User: The target is a bacterial carbonic anhydrase: MEAFINPGTGRPDTGPVTGLPQRRTGRGNLAGLTRPSRSDFRALSRLDGRARVDDLISGYRRFREVAWPERKQLFERLAARGQKPETLVIACSDSRVDPQMIFDAGPGQMFVVRNVANLVPPFLPDTNYHGTSAAIEFAVRVLKVRDVIVMGHAQCGGVHALLEGAPPGAEDFVAGWMKIAEPARLMAEDASLPIDQRQRFCEQCCVKLSLANLAGFPWVAERISAGELQLHGAYFGVATGQLELLDDDGTFKAV
The starting nanobody is: QLQLVESGGGLVQPGGSLRLSCAASGFTFMFYFMAWVRQPHGKGLEYIATIVPEGNLSWYSDSVKGRFTISRDNAKNTLYLQMNSLKPEDTAMYYCAKTPPYGYPRGNITYKGQGTQVTVSS

Backbone model:
Amino acid sequence: MEAFINPGTGRPDTGPVTGLPQRRTGRGNLAGLTRPSRSDFRALSRLDGRARVDDLISGYRRFREVAWPERKQLFERLAARGQKPETLVIACSDSRVDPQMIFDAGPGQMFVVRNVANLVPPFLPDTNYHGTSAAIEFAVRVLKVRDVIVMGHAQCGGVHALLEGAPPGAEDFVAGWMKIAEPARLMAEDASLPIDQRQRFCEQCCVKLSLANLAGFPWVAERISAGELQLHGAYFGVATGQLELLDDDGTFKAV
Amino acid sequence: QLQLVESGGGLVQPGGSLRLSCAASGFTFMFYFMAWVRQPHGKGLEYIATIVPEGNLSWYSDSVKGRFTISRDNAKNTLYLQMNSLKPEDTAMYYCAKTPPYGYPRGNITYKGQGTQVTVSS
């Protein structure tokens, strides 16, 4: 029995898995991606994952030669009409967890903000610089996205620093930024888990904490209560490639 | 094991005040929207108020707006309802309720406590 919904809101959302790849013609988009052999163009860079600027420029030239002709009309429409993404993704800056790669998304499909440890700070509108909060505001109030996903991941360096102490040389911004996640650190320490299980637990708590902080933004909360916006939590396994979604019971489950 | 334990109900005269408390355990309280609902005798559940996880935003039904205040203390895992200017129509069993984590538009109450009786009469 439903005793309440936020005022003016509709039926509870047990939510399809967001409709990201599988809801937005994702299979069609995958099938529409012509796949020349990438190994022919990037073998050395792909093997060790390191790229200098010259390697990046070579990648751009391959994009211009191979991908651009197939996507030119799409880019021309986006330039003429503007972007209309229905999803904001908040993810970590970690080089292994690019949302466009993981969700196989094309241009214009997602608005993306990335930061250390996929954190959302509390709502603190002031004159200071708030890059994550500004991206959230633009996505929610201007673009009027319908979904926000906070995607955390395994082996997060920011969470490791939170649990074990910040590395030397990260005192000016990283240490302070990770204080947003102090409640997650405390929960992980109180759980009395081995260090490797503690990190996974803390990473998942950081996703939940970011979602809780996001719900404290007034215009986010208002659109949630109006049935116009839904929040989602996701967790990506770097070693396995597996995506899990946060379920109503507070646990992450494979898709 | 998930528990919500309401307290603070009682008999009060019209115009009086009461403060209800709800002690939460068995889940991570700070991640959840929390709500108060009430059930007048012989009637269905009525939405009263809800509060976001951080505690900085709240909503009220029209029947209690301006008279009731929902609040939470995440350090103590406790939800509160301050009820002022009580009317006989406020007589009901009052329940603390938990919603799914993080989220709209669930709207479902996933759990409620045993309730605390509030009776407003001369």

Expert: All structures and binding outcomes here are computed predictions, not measurements.

User: Binder Pro53 rests against target Ala212. Does p.Pro53Val weaken or strengthen the association?

Expert: It is predicted to weaken it, so the start remains the best design so far. Valine cannot be placed reliably, but proline's rigid ring may shape the binder loop against this target helix.

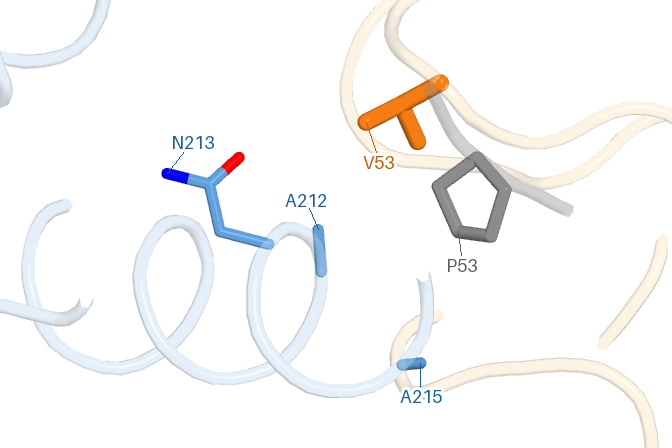
Binder p.Pro53Val, with the old side chain gray, the new one orange, and target Ala212, Asn213 and Ala215 blue. Only one of the repeated predictions is pictured each time, with dashes for its possible hydrogen bonds; the text counts only contacts that most of the models share.

User: Binder Phe31 lies against target Met187, Lys208 and Leu209. Would p.Phe31Tyr hurt binding?

Expert: Yes, it's predicted to hurt badly. The pose is uncertain, but this largely nonpolar helical patch may not accommodate an added hydroxyl.

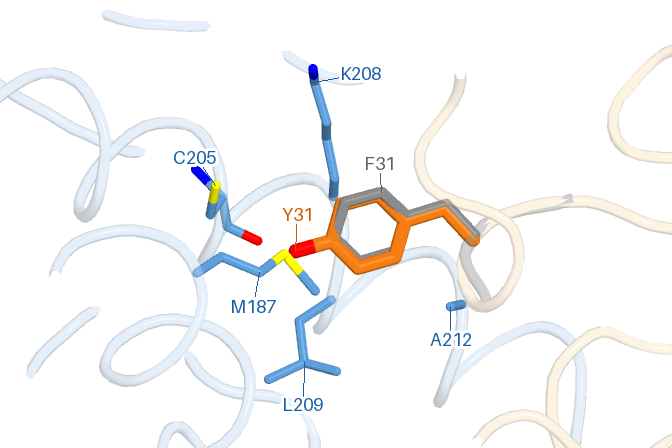
Binder p.Phe31Tyr overlaid on the earlier pose, beside target Met187, Lys208 and Leu209.

User: Binder Pro53 touches target Ala212, and binder Tyr104 touches target Ile224 and Ser225. Classify binding with p.Pro53Val plus p.Tyr104Leu as increased, decreased or unchanged.

Expert: Decreased, by prediction, with no dependable pose. Since p.Pro53Val is unfavorable alone, leucine's own effect is unclear.

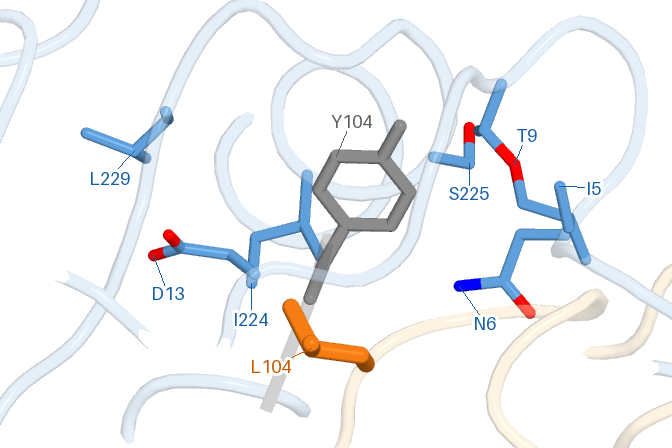
Binder p.Tyr104Leu overlaid on the earlier pose, near target Ile224 and Ser225.

User: Back at binder Phe31, on target Met187, Lys208 and Leu209, does p.Phe31Thr weaken or strengthen the association?

Expert: It greatly weakens predicted binding. The new contacts are unresolved, but small, polar threonine probably cannot cover the surface a phenyl ring does.

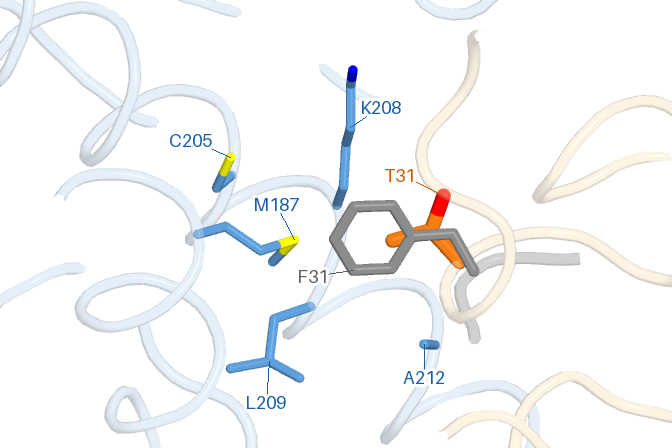
Binder p.Phe31Thr with target Met187, Lys208 and Leu209.

User: Binder Tyr102 meets target Leu211, Leu231 and Leu246. Would p.Tyr102Phe hurt binding?

Expert: Yes, a large loss is predicted. No reliable pose emerges, and the old leucine contacts don't explain why removing a hydroxyl costs so much.

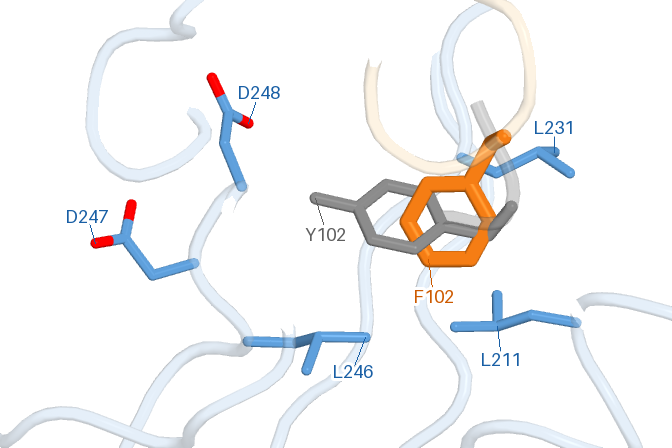
Binder p.Tyr102Phe overlaid on the earlier pose, beside target Leu211, Leu231 and Leu246.

User: Binder Arg106 has no consistent target contact. Classify the effect of p.Arg106Tyr on binding.

Expert: Predicted binding decreases. Tyrosine's placement is uncertain, leaving the cause open.

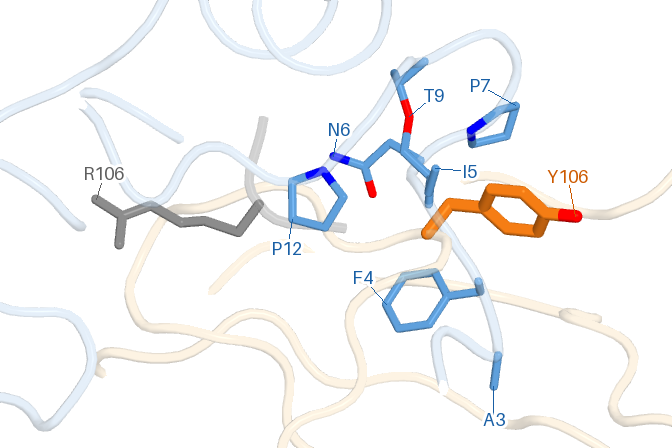
Binder p.Arg106Tyr overlaid on the earlier pose, near target Phe4, Asn6 and Pro7.

User: Binder Pro53 touches target Ala212, while binder Asn108 lacks a regular partner. Does p.Pro53Ile with p.Asn108Arg weaken or strengthen the association?

Expert: It is predicted to weaken it, so the start is still the best design so far. There is no trustworthy pose. Losing proline may again matter, but the two effects cannot be separated.

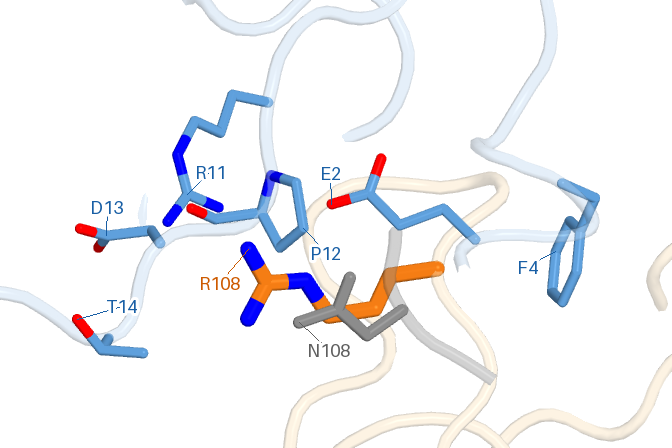
Binder p.Asn108Arg overlaid on the earlier pose, near target Glu2, Phe4 and Asp13.

User: Binder Asn56 hydrogen-bonds to the backbone of target Gly216, while binder Asn108 has no settled contact. Would p.Asn56Ser with p.Asn108Lys hurt binding?

Expert: No, it's predicted to help, and both mutations carry forward. The binder shifts, with Ser56 grazing target Gly216 and Lys108 brushing target Ala3 and Asp248. A positive charge near that aspartate may be useful, but neither mutation can be credited alone.

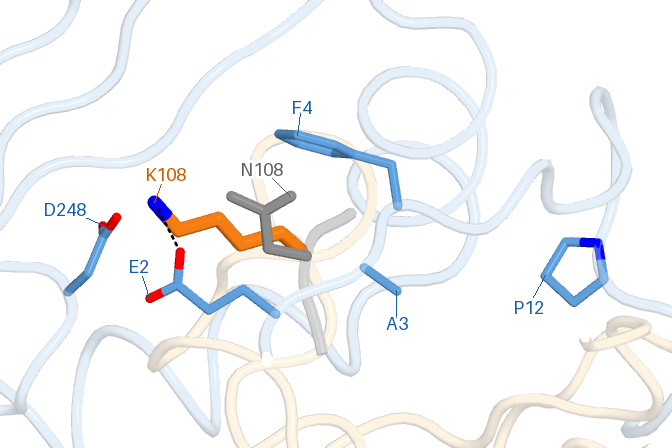
Binder p.Asn108Lys with target Glu2, Ala3 and Asp248.

User: Binder Lys108 now lightly contacts target Ala3 and Asp248. Classify the effect of p.Lys108Tyr.

Expert: Predicted binding decreases against the best design so far, so lysine stays. Tyrosine finds no lasting partner, binder Phe31 loses target Cys205, and binder Pro100 loses target Asp248. Lysine may help keep the binder seated near the acidic loop.

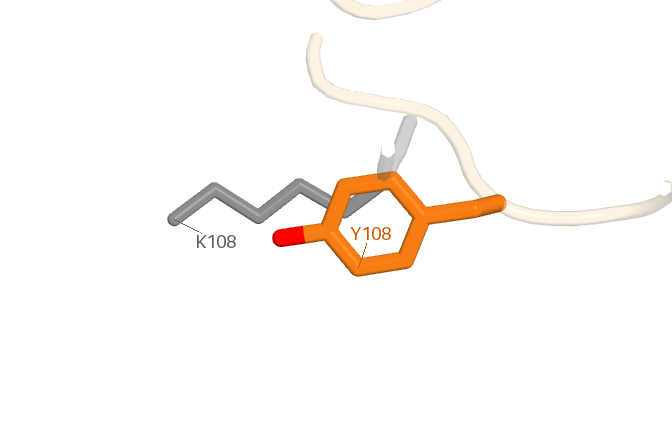
Binder p.Lys108Tyr, with the old binder overlaid on the new pose and no target residue close enough to draw.

User: Binder Ser58 makes no sustained target contact. Does p.Ser58Ile weaken or strengthen the association?

Expert: It weakens it in the prediction, so serine stays. Isoleucine forms a backbone-to-backbone hydrogen bond with target Asp13, which doesn't explain the loss.

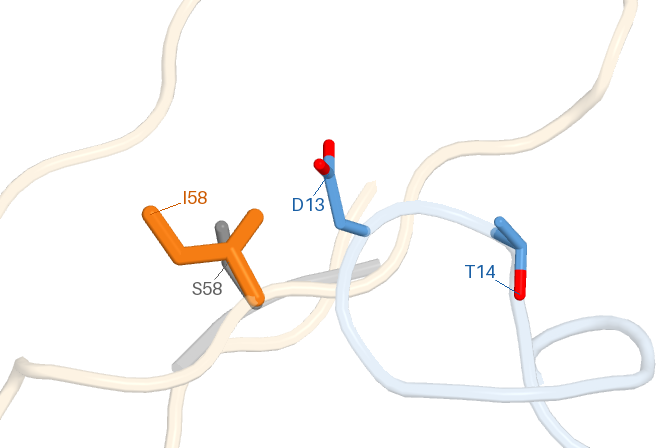
Binder p.Ser58Ile with target Asp13 and Thr14.

User: Binder Tyr102 still sits against target Leu211, Leu231 and Leu246. Would p.Tyr102Val hurt binding?

Expert: No, it's expected to help, and this becomes the best design so far. Valine keeps target Leu211 and Leu231, so a compact aliphatic side chain may suit these leucines better than a ring. Removing the hydroxyl seems insufficient, since phenylalanine fares poorly, although that step precedes the shift in pose.

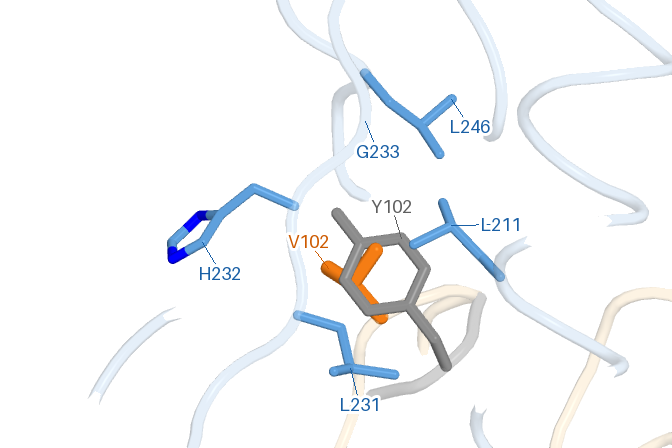
Binder p.Tyr102Val with target Leu211, Leu231 and Leu246.

User: Binder Phe31 now contacts target Met187, Cys205, Lys208 and Leu209. Classify the effect of p.Phe31Leu.

Expert: Predicted binding is sharply decreased, so phenylalanine stays. Leucine keeps the other partners but loses target Cys205, and the binder moves. Together with tyrosine and threonine, this suggests the patch prefers a flat, wholly nonpolar ring.

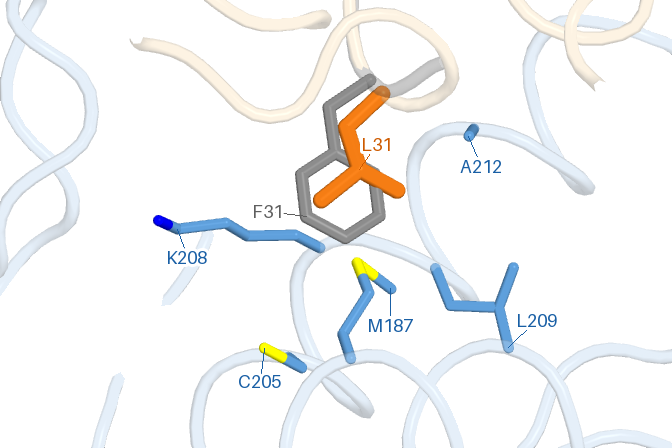
Binder p.Phe31Leu with target Met187, Cys205, Lys208 and Leu209.

User: Binder Met30 leans on target Pro183 and Met187. Does p.Met30Val weaken or strengthen the association?

Expert: It weakens the modelled association, so methionine stays. Valine only skims target Met187 and Ala212, and is probably too short to reach along the helix to target Pro183.

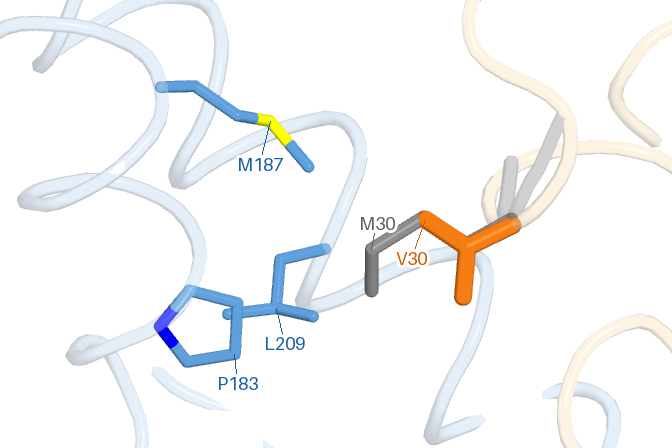
Binder p.Met30Val with target Pro183, Met187 and Leu209.

User: Binder Arg106 now grazes target Phe4, Asn6 and Ser225. Would p.Arg106Phe hurt binding?

Expert: No, it's predicted to help, and it joins the best design so far. Phenylalanine settles against target Pro7, Ile224 and Ser225. Hydrogen bonds appear from binder Gly103's backbone to target Gln230, from binder Tyr104 to target Leu246's backbone, and between the backbones of binder Gly107 and target Ile5. The nonpolar ring may anchor this binder loop. Tyrosine's earlier loss could reflect its hydroxyl or the different design around it.

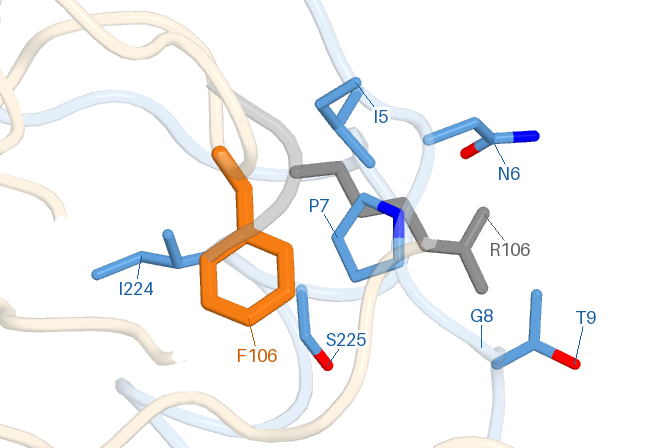
Binder p.Arg106Phe with target Pro7, Ile224 and Ser225.

User: Binder Gly107 has that backbone bond with target Ile5. Classify the effect of p.Gly107Leu.

Expert: Computed binding is greatly decreased, so glycine stays. Leucine keeps the bond and reaches target Pro7. Elsewhere, binder Pro53 gains target Ala215, binder Met30 loses target Met187, and binder Val102 trades target Leu211 and Ala215 for His232 and Leu246. Glycine may permit a loop shape that leucine distorts, disturbing distant packing.

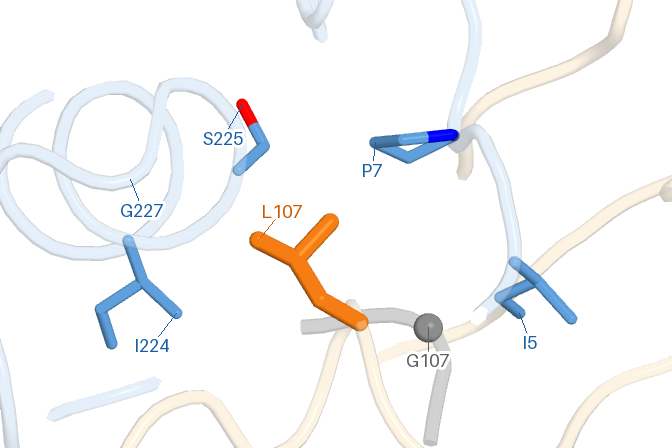
Binder p.Gly107Leu with target Ile5 and Pro7.

User: Which design ranks best overall?

Expert: The one carrying p.Asn56Ser, p.Tyr102Val, p.Arg106Phe and p.Asn108Lys. Its predicted binding is far better than the start's, and its interface is confidently modelled.

Its sequence is: QLQLVESGGGLVQPGGSLRLSCAASGFTFMFYFMAWVRQPHGKGLEYIATIVPEGSLSWYSDSVKGRFTISRDNAKNTLYLQMNSLKPEDTAMYYCAKTPPVGYPFGKITYKGQGTQVTVSS

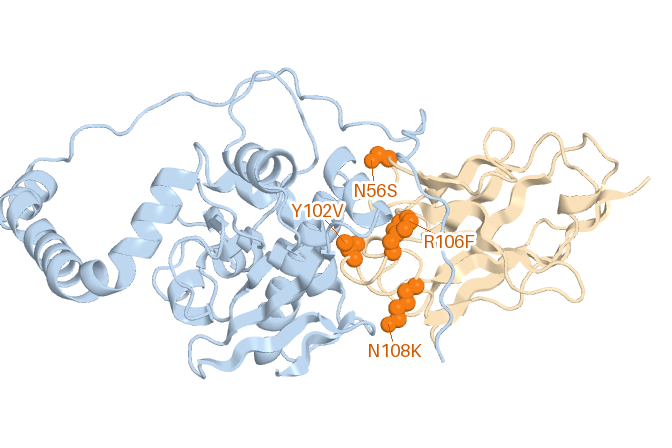
The whole complex, with the target pale blue, the binder pale orange, and side chains that differ from the start as orange spheres.

User: What does this target want from a binder?

Expert: The predictions favor closely fitted nonpolar side chains along the target's helices. That means a long methionine at binder position 30 against target Pro183 and Met187, phenylalanine at 31 across target Met187, Cys205, Lys208 and Leu209, and proline at 53 against target Ala212.

In the binder's long loop, they favor compact valine at 102 against target Leu211, Ala215 and Leu231, tyrosine at 104 hydrogen-bonding around target Asp247, phenylalanine at 106 against target Pro7 and Ile224, and glycine at 107. Lysine at 108 forms salt bridges with target Glu2 and Asp248 in the best design. Backbone hydrogen bonds also hold the target's N-terminal stretch, pairing binder Ser58, Gly107 and Ile109 with target Asp13, Ile5 and Ala3, respectively.

The predictions most strongly disfavor tyrosine, threonine or leucine at binder position 31, phenylalanine at 102, and leucine at 107. They also disfavor valine at 30 or 53, isoleucine at 58, and tyrosine at 106 or 108. Fit appears to matter more than added bulk or hydrophobicity alone.